The target is the flagellar protein FliS from Planctomycetota.

Target sequence: MNPHLKYKAVQSYSWTRIDMLILIYDQAVATLNEGARLIEQSKLSELPPVNLKALRILLAIADGLDLEKGDLPAQILRLVVYALDQIKTQSAESWKSAASVMNTLREGFVEIQDEARQDEYEGRIPALDAVG

Starting antibody Fv, numbered sequentially along each chain: VH: DVQLQESGPSLVKPSQTLSLTCSVTGDVSLAKVLSWIRKFPGNRLEYMGYVNDEGDTYYNPSLKSRISITRDTSKNQYYLDLNSVTTEDTATYYCANGKLYYWGQGTLVTVSA VL: DIVLTQSPATLSVTPGNSVSLSCRASQSVHFLLHWYQQKSHESPRLLIKYIAELYSGIPSRFSGSGSGTDFTLSINSVETEDFGMYFCQQNWERPRTFGGGTKLEIK

Predicted starting complex, target first:
């Protein structure tokens, strides 16, 4: 296992706290799935505010990337751009695909957080106050 | 709030090395990545490259054999060296953060015999 | 390199009127298109990021639109402080590139 690659994943963002990354990705996935649900239910009049919210969240995720930190943030950016393209449609499949991509990224950060907590519990790193 | 300021000579002779310093004050965390950009006479802007907070660099391929961007973390200073300059390197040189949100005021460098 | 072509090169306007400035990319830059203002003897100032998102402190008379390869900066009711140079900039492919600029001047 390459600890440098794990460290680089978190370093792709200017944010210093992984719990904040997970929170914004949670919001992205939830909003994208809500949009897909509205389309499936033919509630298209309710879609515009959800579309705007999804757009704002995805742009905030893109703006948080430090592209100068190597290839990984550039790869993340390309996936965010993919999601942005999908929400231009009124296709539930497209919105679900965007949600799936964002959830894959989210799960990667959750795994990093879980490994850091396990290392702290087992004494491999100093105990930290996990506020937040 | 972060402040960036370029300094260095305003006149450099052809074939010499142009050397500039960018000093960062205020909230230095807003300039973890430091970029150099130049504006030629006639208002053309060129992105030159960056150095990040791990010391990794990127250089525009148009400049790669001549450019070096370095940093001194203890001084919050960043340096641009451009070798073998010609009159075509006459420009106003700017430093900016990685996102290009915060810019220095710029310094005009003239390359002339 | 991605070439950004701005038109017109110069735009003369009477204060109070509205204008639109064009930026065309040689290939898609997706959402990574930004707009800068540079007044005489000043550094560039970010106006709009990601096509349409106003940067903090920028007046709402500025707006952006477009997609892919065609982008527009609009200024509703130009004020005397708005005269100067306007540049588009892309961050999709390295190197980052700027457009050639549009000079906005008093008519």
């Amino acid at each position: 296992m390459n600890p440098h690659l794990k460290y680089k994943a978190v370093q792709s963002y200017s944010w210093t706290r992984i719990d904040m990354l997970i929170l914004i990705y949670d919001q992205a996935v939830a909003t994208l799935n809500e949009g897909a649900r509205l389309i499936e239910q033919s509630k298209l009049s309710e879609l515009p505010p959800v579309n705007l919210k999804a757009l704002r969240i995805l742009l905030a995720i893109a703006d948080g990337l430090d592209l100068e930190k190597g290839d990984l943030p550039a790869q993340i950016l390309r996936l965010v751009v993919y999601a942005l393209d999908q929400i231009k449609t009124q296709s539930a499949e497209s919105w679900k695909s965007a949600a799936s991509v964002m959830n894959t990224l989210r799960e990667g950060f959750v795994e990093i957080q879980d490994e850091a907590r396990q290392d702290e519990y087992e004494g491999r790193i100093p105990a930290l106050d996990a506020v937040g | 709030d972060v402040q960036l300021q370029e300094s260095g000579p305003s006149l450099v002779k052809p074939s010499q090395t142009l050397s500039l310093t960018c000093s960062v004050t205020g909230d230095v965390s807003l300039a973890k990545v430091l970029s150099w950009i130049r504006k030629f006479p006639g208002n053309r802007l060129e992105y030159m490259g960056y150095v990040n907070d791990e010391g990794d660099t990127y250089y525009n391929p148009s400049l790669k054999s001549r450019i070096s961007i370095t940093r001194d973390t203890s001084k919050n200073q960043y340096y641009l060296d451009l070798n073998s300059v010609t009159t075509e390197d006459t420009a106003t040189y700017y430093c900016a953060n990685g996102k290009l949100y915060y810019w220095g005021q710029g310094t005009l460098v003239t390359v002339s015999a | 390199d991605i070439v950004l072509t701005q038109s017109p090169a110069t735009l003369s306007v009477t204060p109070g009127n509205s204008v639109s400035l064009s930026c065309r990319a040689s290939q898609s830059v997706h959402f990574l298109l930004h707009w800068y203002q540079q007044k005489s003897h000043e550094s560039p100032r970010l106006l709009i990021k990601y096509i349409a998102e106003l940067y903090s402190g920028i007046p709402s008379r500025f707006s952006g639109s477009g997609s892919g390869t065609d982008f527009t900066l609009s200024i509703n009711s130009v004020e005397t402080e708005d005269f100067g140079m306007y540049f588009c900039q892309q961050n999709w492919e390295r190197p980052r590139t700027f457009g050639g600029g549009t000079k906005l001047e008093i008519k």

Every structure and binding outcome here is computed, and none has been measured.

Assuming the light-chain Leu32Phe candidate were built, would it beat the starting design at binding FliS?

Prediction: Probably not; it would fall far short. Leu32, in CDR-L1, rests against the target's helical Leu77. With phenylalanine, the model cannot place the antibody reliably. The ring is just as hydrophobic but may be too bulky for this spot.

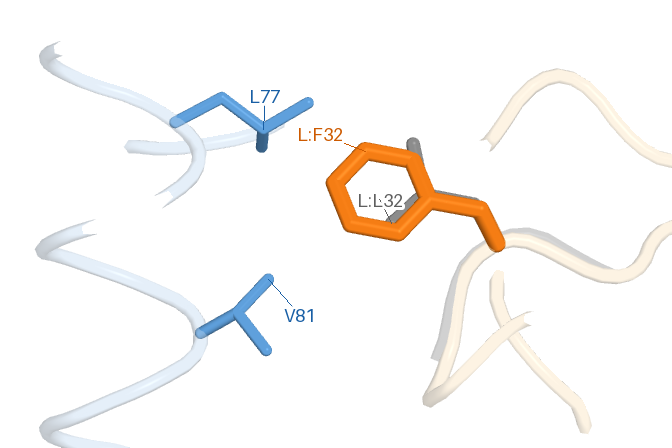
Light-chain Leu32Phe, overlaid on the earlier pose, near target Leu77 and Val81, with the old side chain gray, the new one orange and target residues blue. These views use one predicted model apiece and draw its polar contacts as dashes; the text follows the consensus of the predictions, so the two can differ.

After heavy-chain Asp56Trp, does the antibody bind more or less avidly?

Prediction: Far less avidly, it seems. Asp56, in CDR-H2, has no lasting contact with FliS, yet tryptophan leaves the binding arrangement uncertain. No lost contact explains this, though a large ring might disturb the loop.

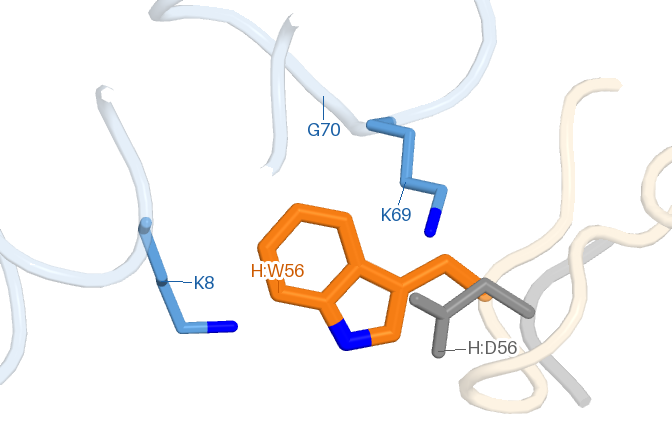
Heavy-chain Asp56Trp with target Lys8, Lys69 and Gly70.

Does heavy-chain Tyr101Lys make the antibody a weaker binder?

Prediction: Yes, much weaker. Tyr101, in CDR-H3, hydrogen-bonds to the target's Asp63. Lysine could in principle pair with that acid, but no dependable complex emerges. Tyrosine's shape and reach probably matter more here than an opposite charge.

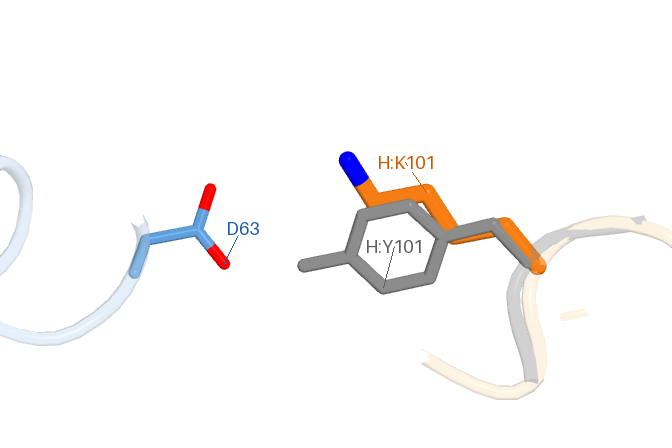
Heavy-chain Tyr101Lys with target Asp63.

Would a candidate with heavy-chain Glu54Asp outdo the incumbent, still the starting design?

Prediction: Most likely, yes. Glu54, in CDR-H2, forms a salt bridge with the target's Lys8. Aspartate keeps the charge on a shorter side chain and finds no steady partner, so the contacts do not account for the gain. This candidate becomes the incumbent.

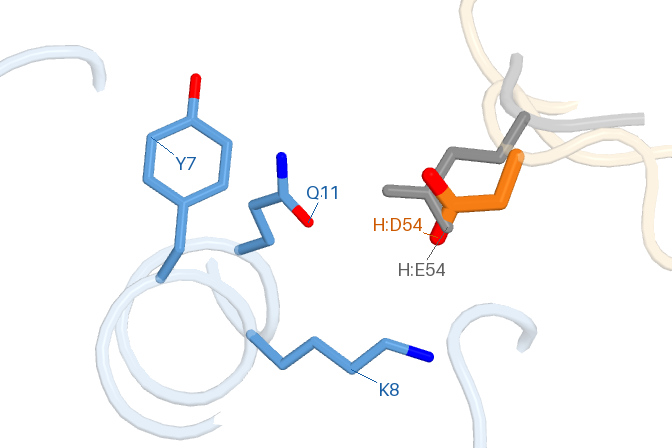
Heavy-chain Glu54Asp with target Tyr7, Lys8 and Gln11.

With heavy-chain Asn52Glu added, is binding more or less avid?

Prediction: Much less avid, apparently. Asn52, in CDR-H2, hydrogen-bonds to the backbone of Glu68 in a target loop, and the mutant has no trustworthy docking position. Glutamate is longer, cannot donate a hydrogen bond and brings negative charge toward an acidic residue, any of which could hurt.

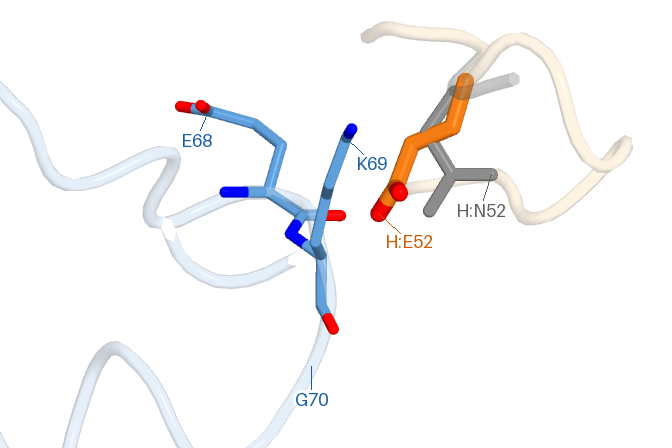
Heavy-chain Asn52Glu, overlaid on the earlier pose, with target Glu68, Lys69 and Gly70.

Do heavy-chain Gly55Asp and light-chain Leu32Val together weaken binding?

Prediction: Yes, greatly. Gly55, in CDR-H2, makes no regular contact, while Leu32 meets the target's Leu77. With both replaced, the model cannot settle on a complex. Valine may be too short, or the heavy-chain loop may need glycine's flexibility; the pairing leaves this open.

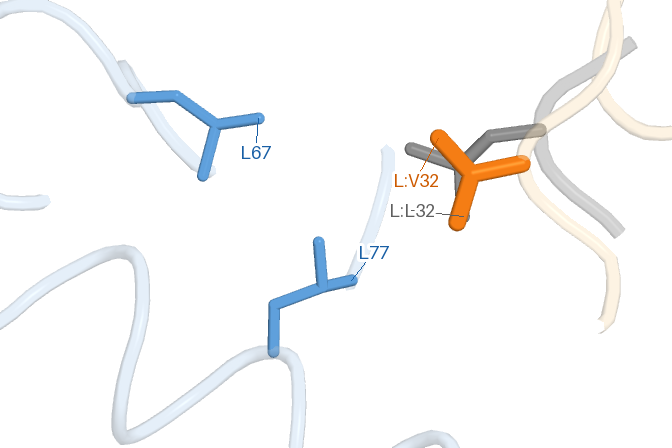
Light-chain Leu32Val with target Leu67 and Leu77.

If heavy-chain Asp53Trp and light-chain Lys49Arg were combined, would the candidate beat the incumbent?

Prediction: Probably not; it would trail badly. Asp53, in CDR-H2, forms a salt bridge with the target's Lys69, and the framework residue Lys49 forms another with the target's Asp63. The candidate's placement is unreliable. Tryptophan removes a charge while arginine keeps one in a bulkier form, but neither can be blamed alone.

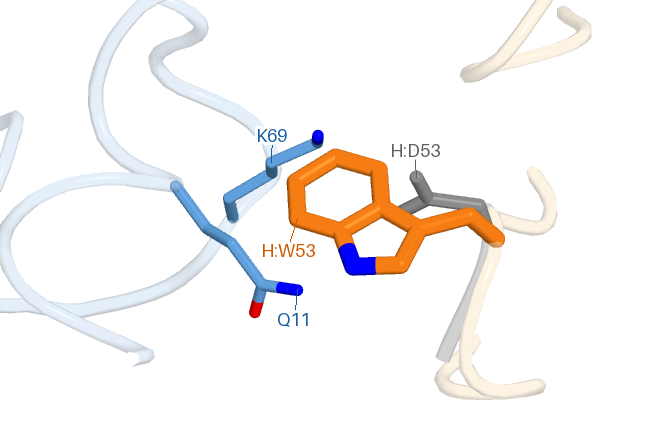
Heavy-chain Asp53Trp, overlaid on the earlier pose, with target Gln11 and Lys69.

After light-chain Asn91Lys and Arg96Asn, does the antibody hold FliS more or less avidly?

Prediction: Less avidly, it seems. Both sit in CDR-L3. Position 91 only grazes the target's Leu67, before and after. Arg96 forms a salt bridge with the target's Glu68, whereas Asn96 has no stable contact. The cost could lie in that lost bridge or in putting a charged lysine beside a hydrophobic residue.

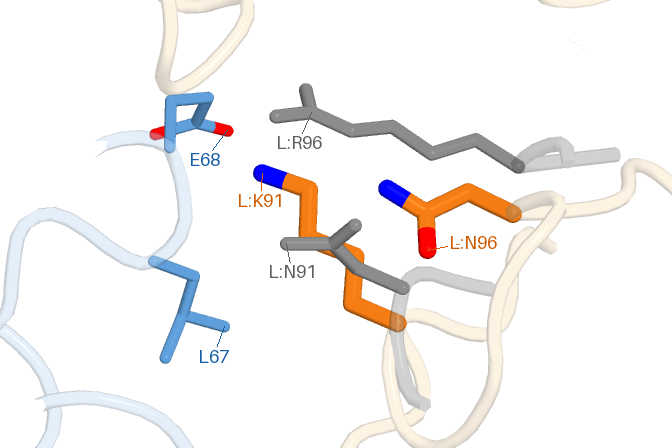
Light-chain Arg96Asn and Asn91Lys with target Leu67 and Glu68.

Does light-chain Phe31Tyr make the antibody a weaker binder?

Prediction: No, a stronger one. In the incumbent, Phe31 of CDR-L1 lies against the target's Leu59, Ala62, Leu77, Val81 and Leu84. Tyrosine retains Val81 and Leu84, leans against Lys88, and hydrogen-bonds to Asp85 and Lys88. A ring tipped with a hydroxyl plausibly suits this border between hydrophobic and charged helical surface. The mutation joins Glu54Asp in the incumbent.

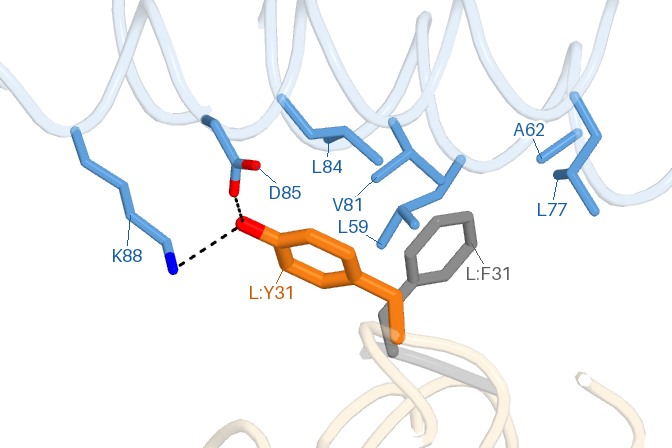
Light-chain Phe31Tyr with target Leu59, Ala62, Leu77, Val81, Leu84, Asp85 and Lys88.

Assuming the light-chain Tyr50Arg candidate were made, would it surpass the incumbent?

Prediction: Probably not; it would fall well behind. This CDR-L2 tyrosine nestles against the target's Leu59 and Asp63 and hydrogen-bonds to the latter. Arginine yields no credible binding geometry. It complements the acid's charge but likely cannot replace the ring against Leu59.

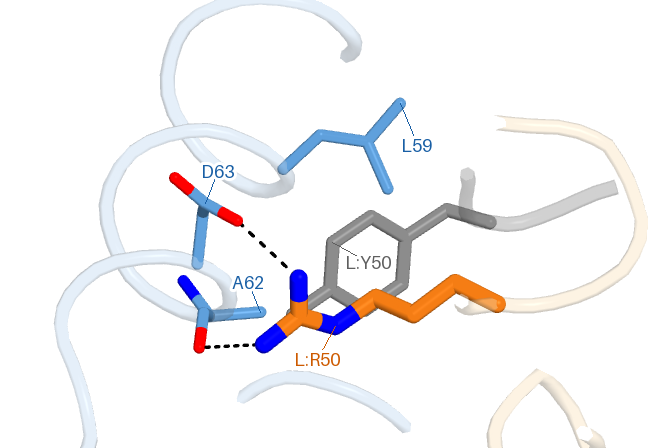
Light-chain Tyr50Arg with target Leu59, Ala62 and Asp63.

After heavy-chain Tyr50Glu, is FliS bound more or less avidly?

Prediction: Far less avidly, by the look of it. The heavy-chain Tyr50, in CDR-H2, presses against the target's Glu68. With glutamate, the complex becomes doubtful, perhaps because a broad supporting surface gives way to a repelling charge.

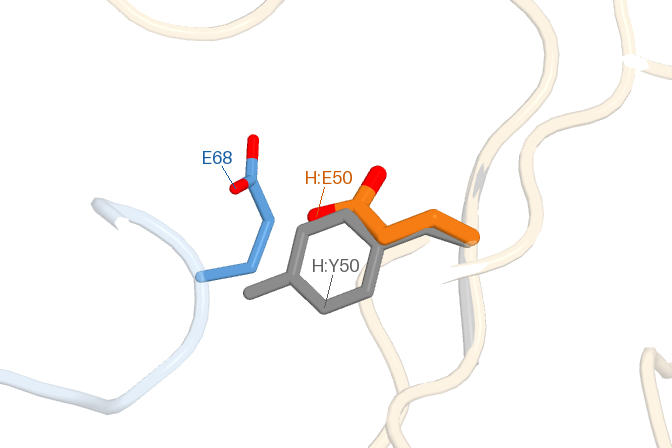
Heavy-chain Tyr50Glu, overlaid on the earlier pose, with target Glu68.

Does light-chain Arg96Met weaken the antibody's grip?

Prediction: No, binding is about the same. Methionine gives up the salt bridge with the target's Glu68 and merely brushes that residue, while light-chain Arg94 picks up a hydrogen bond to the backbone of the target's Leu67. The bridge appears dispensable, or the new bond offsets its loss. The incumbent keeps Arg96.

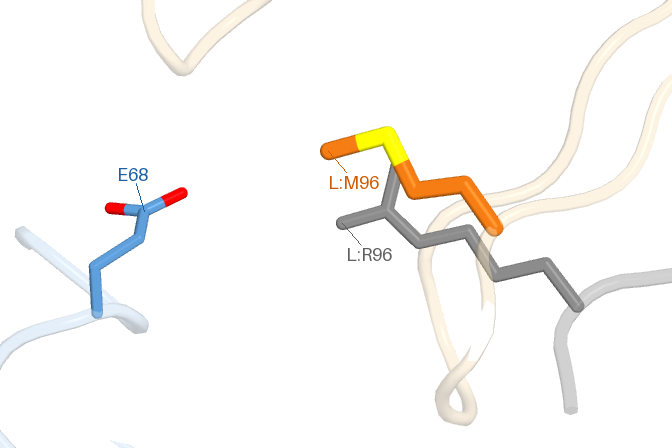
Light-chain Arg96Met with target Glu68.

Would a candidate carrying heavy-chain Lys99Phe bind better than the incumbent?

Prediction: Probably not; it would be far worse. Lys99, in CDR-H3, hydrogen-bonds to the backbone of the target's Asp63 and Leu65, where a helix runs into a loop. Phenylalanine's side chain cannot donate such bonds, a likely reason the model finds no convincing fit.

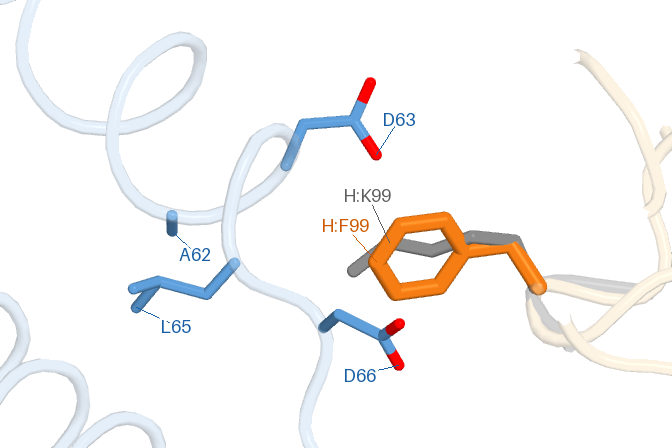
Heavy-chain Lys99Phe, overlaid on the earlier pose, with target Ala62, Asp63, Leu65 and Asp66.

After light-chain Ala52Leu and Arg96Asn, does the antibody bind more or less avidly?

Prediction: More avidly, it seems. Ala52, in CDR-L2, has no consistent contact, while leucine reaches just far enough to skim the target's Leu55 and Leu59. Asn96 again loses the bridge to the target's Glu68. Extra hydrophobic contact may help, but it is light, and neither mutation is tested alone. Together with the Arg96Met result, this makes Asn91Lys the likelier cause of the earlier pair's predicted decline. Both new mutations enter the incumbent.

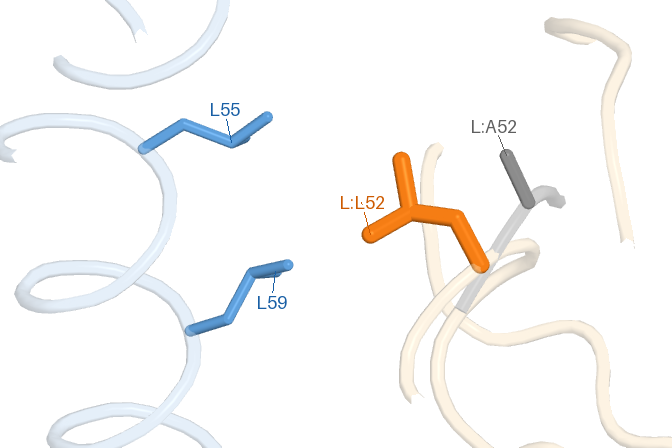
Light-chain Ala52Leu with target Leu55 and Leu59.

Which design comes out best overall?

This last incumbent does, and it is predicted to bind far better than the starting design. It carries heavy-chain Glu54Asp and light-chain Phe31Tyr, Ala52Leu and Arg96Asn.

Final sequence: VH: DVQLQESGPSLVKPSQTLSLTCSVTGDVSLAKVLSWIRKFPGNRLEYMGYVNDDGDTYYNPSLKSRISITRDTSKNQYYLDLNSVTTEDTATYYCANGKLYYWGQGTLVTVSA VL: DIVLTQSPATLSVTPGNSVSLSCRASQSVHYLLHWYQQKSHESPRLLIKYILELYSGIPSRFSGSGSGTDFTLSINSVETEDFGMYFCQQNWERPNTFGGGTKLEIK

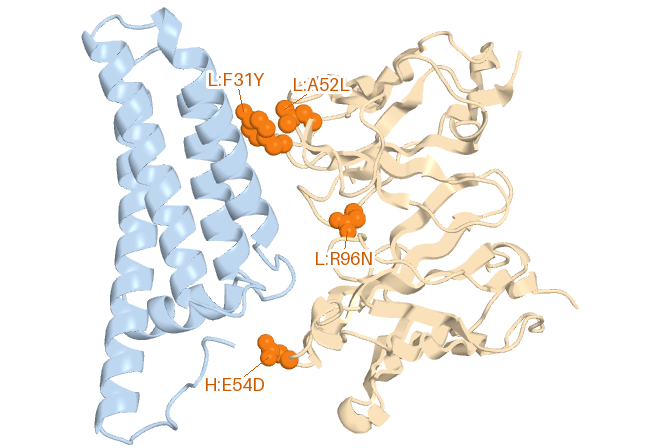
The whole final complex, with FliS pale blue, the antibody pale orange and the side chains that differ from the start as orange spheres.

What does FliS want from a binder?

The predictions favor a precise set of polar partners around the target's Asp63: heavy-chain Tyr101 and light-chain Tyr50 for hydrogen bonds and close contact, light-chain Lys49 for a salt bridge, and heavy-chain Lys99 for the backbone. At the target's Glu68, they favor the ring of heavy-chain Tyr50 and the neutral amide of heavy-chain Asn52, with no need for a positive charge at light-chain position 96. The target's Lys69 pairs with short acids, heavy-chain Asp53 and, in the final model, Asp54.

On the hydrophobic helical surface, the favored light-chain residues are Leu32 against the target's Leu77, His30 and Trp92 against Val81, and Tyr31 spanning Leu59 and Leu84 while hydrogen-bonding to Lys88. Light-chain Leu52 may add a little at the edge.

The predictions argue against swapping the tyrosines at Asp63 for positive residues, placing acids beside Glu68, and putting bulky rings at light-chain position 32 or heavy-chain positions 56 and 99. They favor modest changes around an intact core of contacts.